# Designing a minibinder against a Streptomyces I36 peptidase inhibitor

The target was a Streptomyces protein of peptidase inhibitor family I36, or possibly one domain of it: MRFRRTVGAAGAALAVAATTLTLAPSASAAKADCPRGYVCVWDTPSFEGEPTRMSQGDIETNLTSNTGIRIYNNGVHHQNADHIWYRVTKGDGEVVEGCPHYPPDTPNYRTVSGPVTFEWARWGGEC

The starting design was a minibinder of 69 residues: QNYLTAEDLIRFFRETGFLELARELEAAVAANGPTAMQFLAGTASRMSPEQRRAVKAFREQKRREAEQQ

This is the structural model for those sequences.
Amino acid sequence: MRFRRTVGAAGAALAVAATTLTLAPSASAAKADCPRGYVCVWDTPSFEGEPTRMSQGDIETNLTSNTGIRIYNNGVHHQNADHIWYRVTKGDGEVVEGCPHYPPDTPNYRTVSGPVTFEWARWGGEC
Amino acid sequence: QNYLTAEDLIRFFRETGFLELARELEAAVAANGPTAMQFLAGTASRMSPEQRRAVKAFREQKRREAEQQ
């Protein structure tokens, strides 16, 4: 049996994937400060600095921010407890809720910008 | 909130006779799975009232011990 070289010379030229993988160093470092198995919350609308809150369990303490918050699920698969259900109240009183997935699936974090109060994050099932 | 280890919870389950829960958590640890807290959150709906009361008391004890540091 003869194995043919099937390498098409075409396409390869412009699939420069290297440009798609460039991450900002500070964002990667801040996200990495959330240990595996944790839910983490920043009191900014970005991954900057150490998490303001982090827990292997639920987070039931409020967190107020003038600029926003980011909630990151760095958990693992575990039926009924691998999504982070959360509640945030915005400065105008609007309630925002969601349930980010555990990595590597997306979305595994959520951002709420502007003046907000983070109220809680709890491990739960699929939304 | 990081006051409960999987090793302590496994020992607690064995000592109280909750052997199926002990085995499940042992398997999860061997598979590099959830933390003890994530495990309890995912297992709560399958626990009996007796198991829930015992786990609640144990968690409270471990929380108080951690606060004494």

The site on the target consisted mostly of loops. It took in R36, G37 and Y38, then Q56 and G57, and a longer stretch from G75 to A81, with S55, D82 and W123 contributed by strands. None of the binders here was made or tested, so every structure and binding effect is a computed prediction.

In the starting model, the binder's third helix laid M37 against target Q56 and G57, Q38 among target H78, A81 and W123, and F39 against target H78. Just before that helix, binder N32, P34 and T35 met the target's loops, while binder Q1 and N2 reached target S55, Y38 and Q56. Each round made one or more swaps in the best design so far, called the reference, and compared the result with it.

1. With T5→D in the binder, predicted association with the target was about on par with the reference. Position 5 lay in the binder's N-terminal loop, where neither threonine nor the negatively charged aspartate held a lasting contact. Nearby, binder N2 gained hydrogen bonds to target S55 and the Q56 backbone, and binder Y3 took over from N2 in resting against Q56. Binder Q38 also lost its packing with target H78. These shifts brought no clear net benefit, and the swap was not kept.

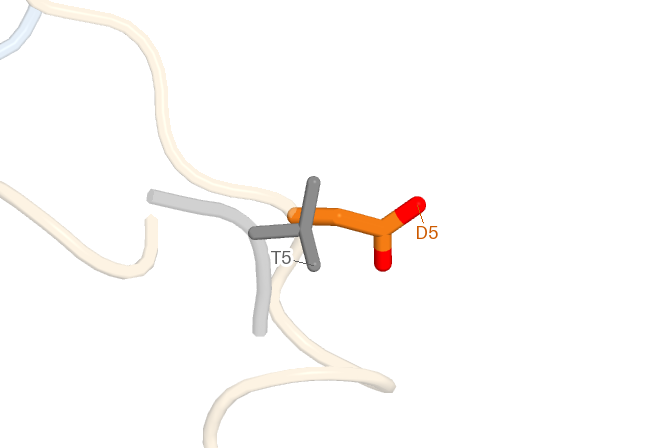
The T5→D swap, with the old side chain in gray and the new one in orange; target residues are blue in the close-ups, but none is near enough to be drawn here. The close-ups each come from a single predicted structure, whose polar contacts are dashed; only those that persist from model to model count as bonds in the text.

2. P34→N/F39→S gave what was predicted to be a poorer binder than the reference. Binder P34, in the loop before the third helix, had rested against target V76 and H78, and F39 had also leaned on H78. The variant could not be placed reliably on the target. Trading both nonpolar rings for small polar groups plausibly stripped the cover from this patch, though the effects of the swaps could not be separated. Both were dropped.

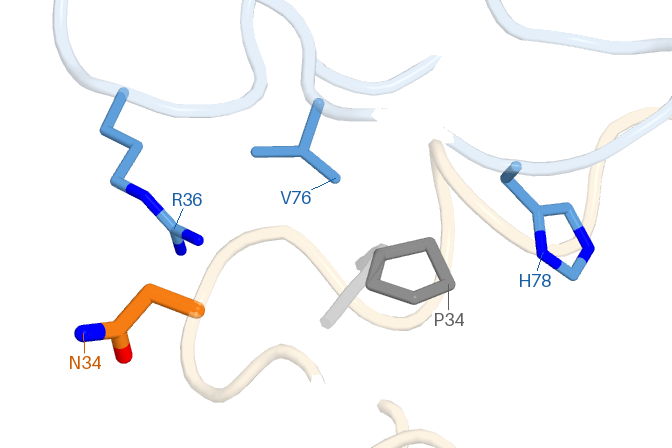
P34→N beside target R36, V76 and H78, with the variant overlaid on the reference pose.

3. Q38→H was a predicted loss for binding. The binder's glutamine had hydrogen-bonded to the backbone of target V76 and A81 while lying against H78, A81 and W123. With histidine, no dependable bound arrangement emerged. Histidine can also donate and accept hydrogen bonds, but its rigid ring probably could not put those groups where the flexible glutamine had put its amide. The reference kept Q38.

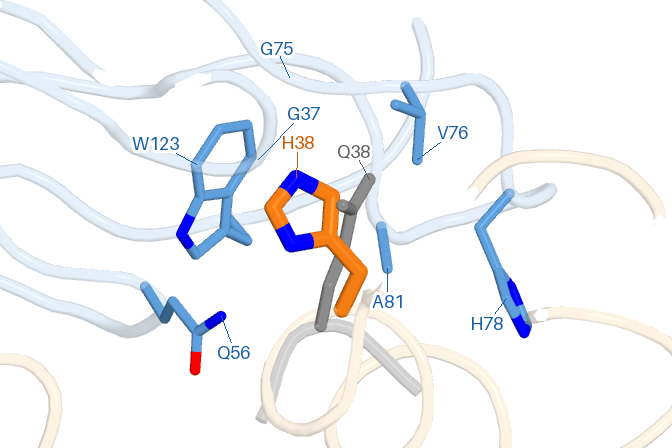
Q38→H among target G37, Q56, G75, V76, H78, A81 and W123.

4. Q38→W, at the same helix position, disfavored binding in the prediction. The model left the binder's placement uncertain, so there were no new contacts to read. Tryptophan offers a broad surface for packing, but it may have been too bulky for the space between the target's long loop and W123, and it lacks the amide that had bonded to the loop's backbone. The swap was discarded.

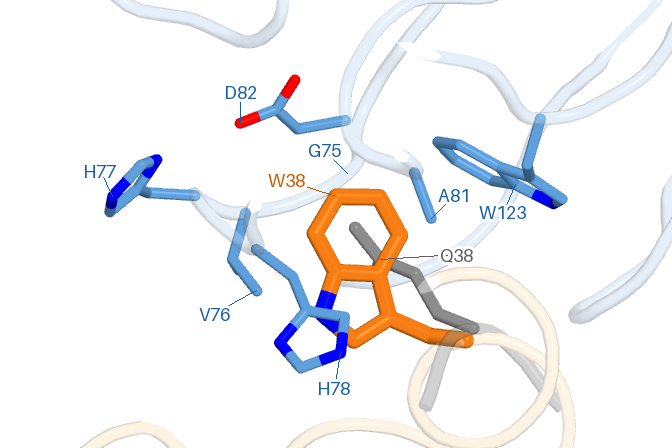
Q38→W superimposed on the reference pose, near target V76, H78, A81 and W123.

5. Q38→M/A41→Q was evaluated for its effect on binding, and the computed call was unfavorable. Binder A41, about a helical turn beyond Q38, had only grazed target N80, A81 and W123. The variant had no well-defined position on the target. Methionine is close to glutamine in length but cannot reproduce its hydrogen bonds, and a longer side chain at 41 might have crowded the interface. Either could have been responsible, and neither was kept.

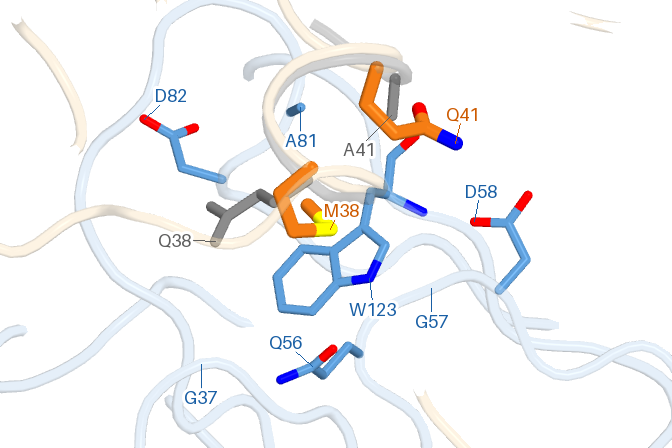
Q38→M/A41→Q overlaid on the reference pose, with target residues including Q56, D58, A81 and W123.

6. For the binder carrying Q38→L, modelled association was disfavored relative to the reference. No trustworthy complex replaced the one in which glutamine had bonded to target V76 and A81. Leucine is moderate in size, branched and nonpolar, so this single swap suggested that hydrophobic bulk could not stand in for the polar contacts, although shape may also have mattered. The starting design remained the reference.

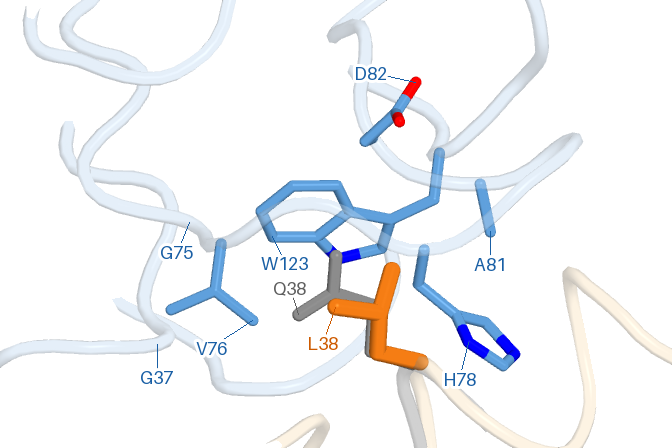
Q38→L laid onto the reference pose, near target V76, H78, A81, D82 and W123.

7. L4→I/Q38→N was expected to make a poorer binder than the reference. Binder L4, in the N-terminal loop, had just brushed target Q56, and the variant's binding geometry was unresolved. Asparagine keeps glutamine's amide on a side chain one carbon shorter, so it may have fallen short of the backbone of target V76 and A81. The isoleucine could have contributed too, and both swaps were set aside.

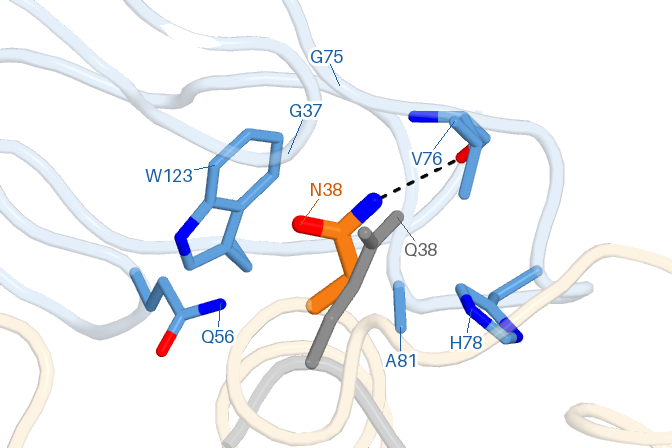
Q38→N with target G37, Q56, G75, V76, H78, A81 and W123.

8. N32→Y/M37→V was a computed loss for binding. Binder N32, in the second helix, had hydrogen-bonded through its backbone to target R36, while M37 had stretched across target Q56 and G57. The variant could not be positioned with confidence. Valine is shorter than methionine and less comfortable in a helix, so it may have left that surface uncovered, while tyrosine added considerable bulk at 32. Neither swap was carried forward.

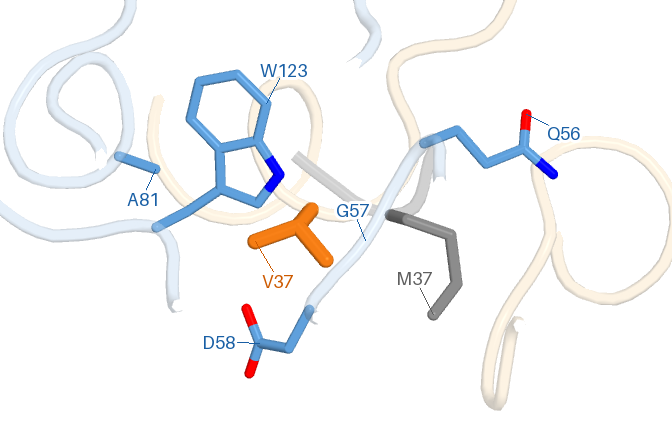
M37→V beside target Q56, G57, D58, A81 and W123.

9. T35→P/F39→Y was predicted to disfavor binding to the target. The binder's loop residue T35 had nestled against target G37 and Q56, and F39 against H78, but the new complex was too uncertain to interpret. Proline restricts the backbone and could have reshaped the approach to the third helix, while tyrosine added a hydroxyl that needed room. The cause stayed open, and the reference was unchanged.

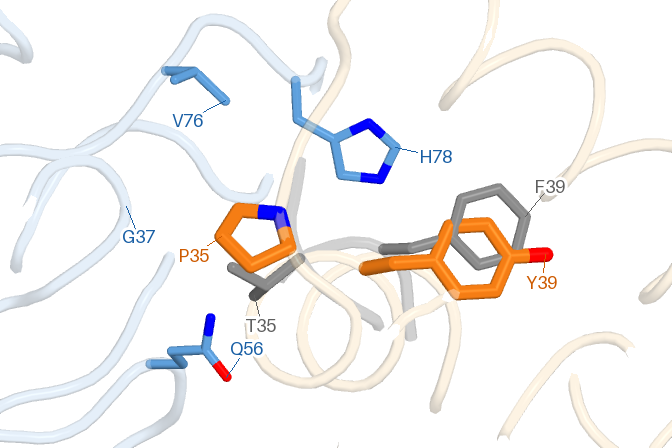
T35→P/F39→Y with target G37, Q56, V76 and H78.

10. For N2→Q/T35→Q, the predicted effect on binding was unfavorable. Binder N2 had lain against target Y38 and Q56, hydrogen-bonding to Y38 and to the Q56 backbone. The variant yielded no reliable binding mode. Both swaps lengthened side chains that already reached the target, which may have spoiled a close fit at either position. The pair was dropped.

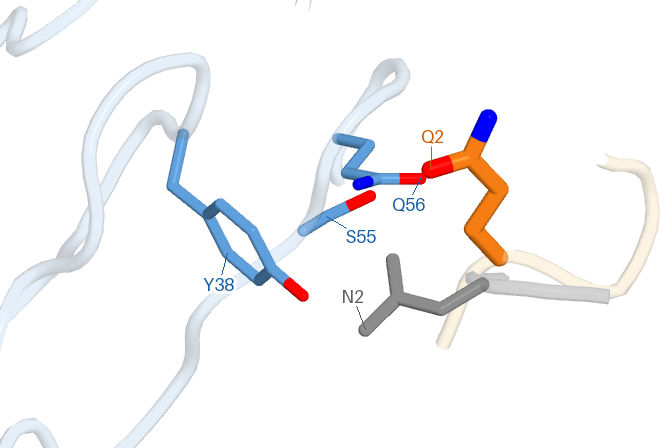
N2→Q near target Y38, S55 and Q56, with the variant superimposed on the reference pose.

11. With N32→Q/Q38→Y, association was computed to be less favorable than for the reference. Where this binder would sit was unclear. Position 32 had bonded to target R36 through its backbone, which glutamine could in principle still do, whereas tyrosine at 38 replaced a hydrogen-bonding amide with a large ring. The earlier single swaps made position 38 the likelier cause, without clearing position 32. Neither change was kept.

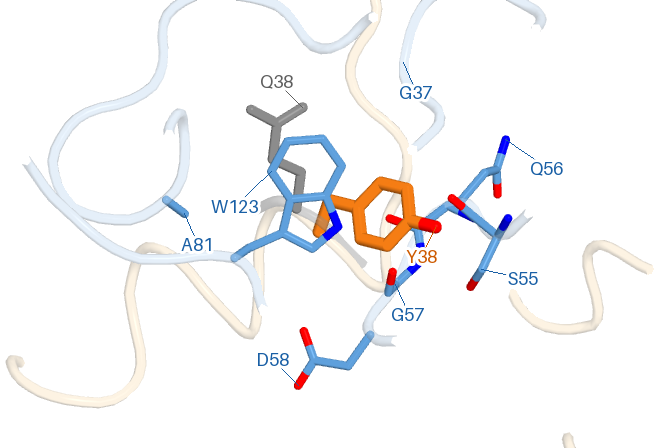
Q38→Y overlaid on the reference pose, with target residues including G37, Q56, G57, A81 and W123.

12. T5→D/P34→V produced a far better predicted binder than the reference. Binder D5 still had no lasting contact, and V34 lay against target V76 and H78 as proline had. Binder N32 now touched target H77 and hydrogen-bonded to its backbone, while packing was lost between binder N2 and target Q56, and between binder Q38 and target H78 and A81. Since T5→D alone had been about neutral, the valine probably drove the gain, though the swaps may have cooperated. It plausibly kept the nonpolar contact while freeing the loop from proline's constraint. This design, with both swaps, became the reference.

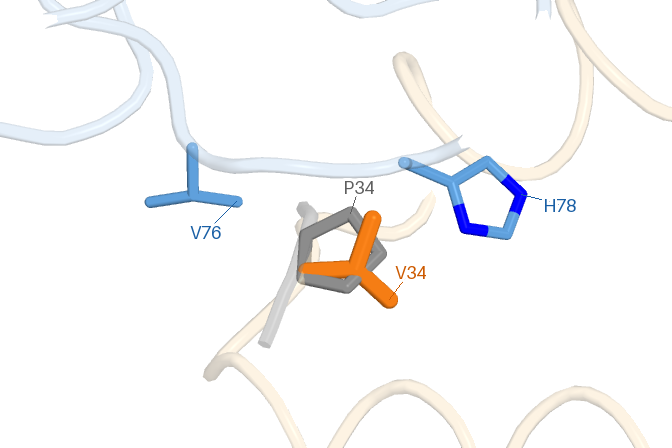
P34→V against target V76 and H78.

13. A41→S/T43→I was a modelled loss for binding against the new reference. In the binder's third helix, A41 had lightly touched target A81 and W123, and T43 had skimmed target H78. Serine at 41 formed a hydrogen bond to target D58 and sat against W123, while isoleucine at 43 made no persistent contact. These contacts did not explain the loss, a reminder that an added hydrogen bond need not improve a design. Both swaps were discarded.

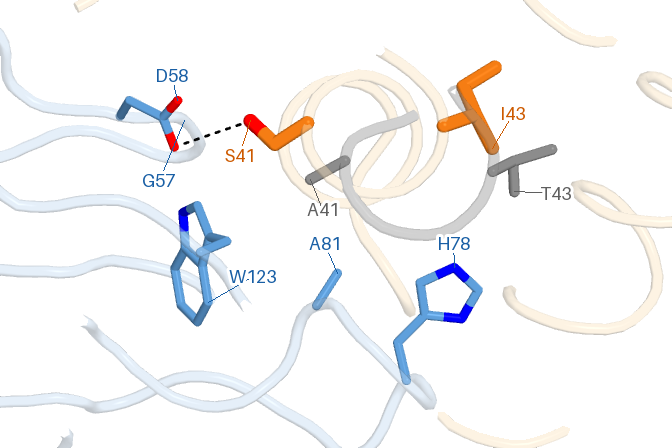
A41→S/T43→I with target G57, D58, H78, A81 and W123.

14. G33→Q/Q38→H strongly disfavored binding in the prediction. The binder's loop residue G33 had made only glancing contact with target V76, and Q38 had still held the backbone of target V76 and A81. No convincing bound arrangement was found for the variant. Histidine had already fared poorly alone in round 3, and losing glycine's flexibility may have strained the loop as well. The round 12 design remained the reference.

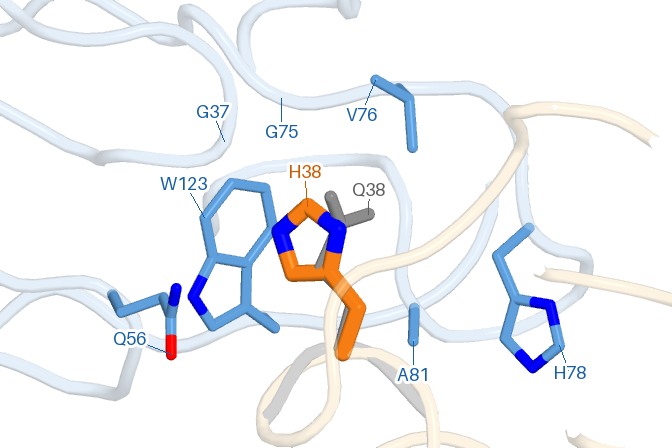
Q38→H laid onto the reference pose, near target V76, H78, A81 and W123.

15. N2→D/E60→R was assessed for its effect on binding, and the computed call was favorable. In the reference, binder N2 had shared a backbone-to-backbone hydrogen bond with target Q56. Aspartate kept it and added a bond from its own backbone to target S55. Position 60, in the binder's fourth helix, had no sustained contact as either glutamate or arginine. A better-seated N-terminal loop could explain the gain, but both swaps altered charge and neither was tried alone. Both entered the reference.

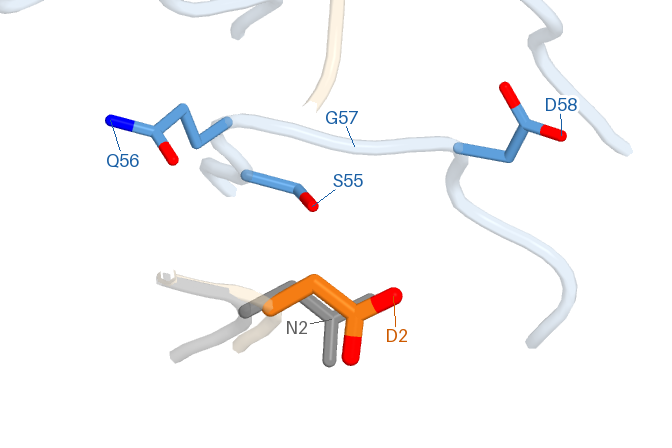
N2→D alongside target S55, Q56, G57 and D58.

16. For the binder carrying Q1→Y/N32→W, predicted association was far less favorable than for the reference. Binder Q1 had brushed target R53, M54 and S55, and tyrosine held no regular contact there. Tryptophan at 32 still leaned on target H77 but lacked asparagine's hydrogen bond to its backbone. Binder D2 also lost its backbone-to-backbone bond with target Q56. Losing polar anchors in separate parts of the interface may explain the size of the drop, and the pair was rejected.

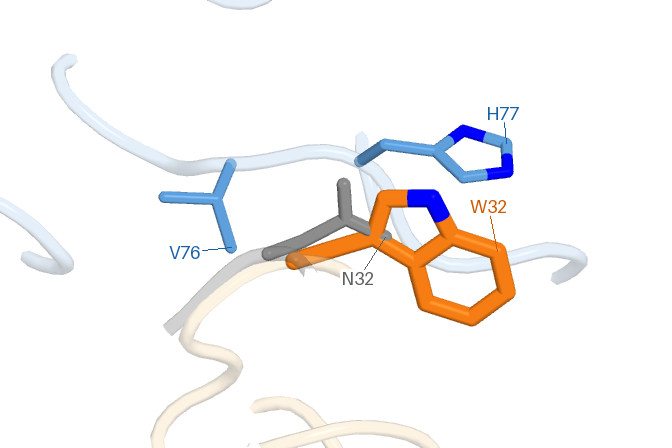
N32→W beside target V76 and H77.

17. M37→Y gave what was expected to be a better binder than the reference. The tyrosine, in the third helix, covered target Q56 and G57 as methionine had. Glycine leaves its backbone exposed, and a flat ring may have suited that surface better. Elsewhere, binder D2 gained a hydrogen bond to target Y38 and contact with Q56, and binder N32 settled against target V76. In exchange, target Q56 lost its hydrogen bonds to the backbone of binder D2 and L4, and its packing with binder Y3. The swap was kept.

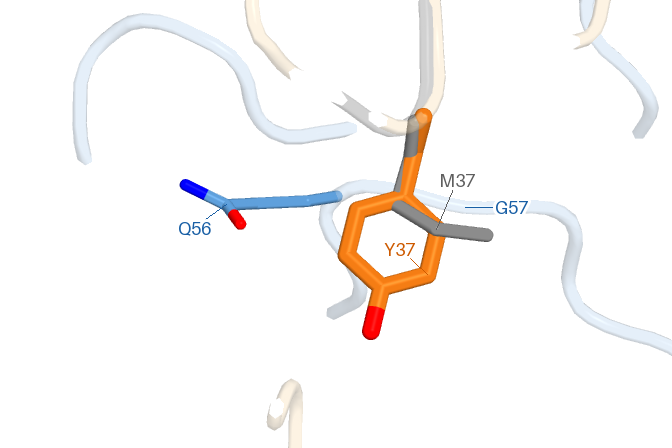
M37→Y against target Q56 and G57.

The round 17 design was the best overall. It carried N2→D/T5→D/P34→V/M37→Y/E60→R, had a confidently modelled interface, and was predicted to bind far better than the start.

Its sequence was: QDYLDAEDLIRFFRETGFLELARELEAAVAANGVTAYQFLAGTASRMSPEQRRAVKAFRRQKRREAEQQ

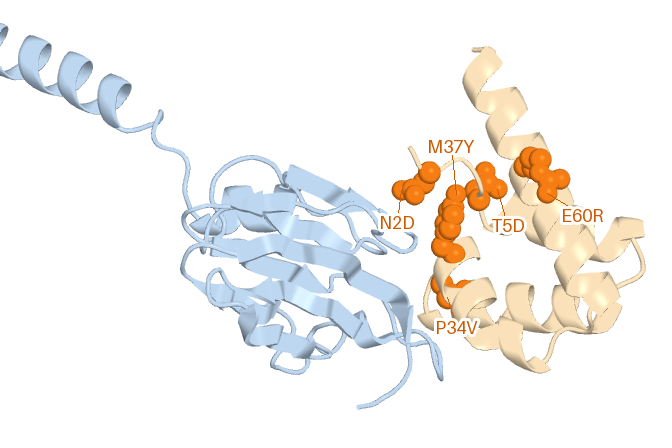
The whole final complex, with the target in pale blue, the binder in pale orange and the side chains that differ from the start as orange spheres.

Against this target, the predictions favored a binder that hydrogen-bonded to exposed loop backbone and packed closely around those bonds. The clearest preference was for glutamine at binder position 38, reaching the backbone of target V76 and A81 beside W123. Histidine, tryptophan and leucine each fared worse alone, as did methionine, asparagine and tyrosine in paired swaps. Short polar side chains supplied the other anchors, with binder N32 bonding to the backbone of target H77, and binder D2 to target Y38 and the Q56 backbone.

For packing, the predictions favored a small nonpolar valine at binder position 34, against target V76 and H78, and an aromatic tyrosine at 37, over target Q56 and G57. The best design also retained T35 against target G37 and Q56, and F39 against target H78, while its D5 and R60 had no evident interface role. The main thing to avoid was replacing binder Q38. On the weaker evidence of paired swaps, the predictions also argued against enlarging binder positions 2, 32 or 35, shortening 37, or putting small polar residues at 34 and 39.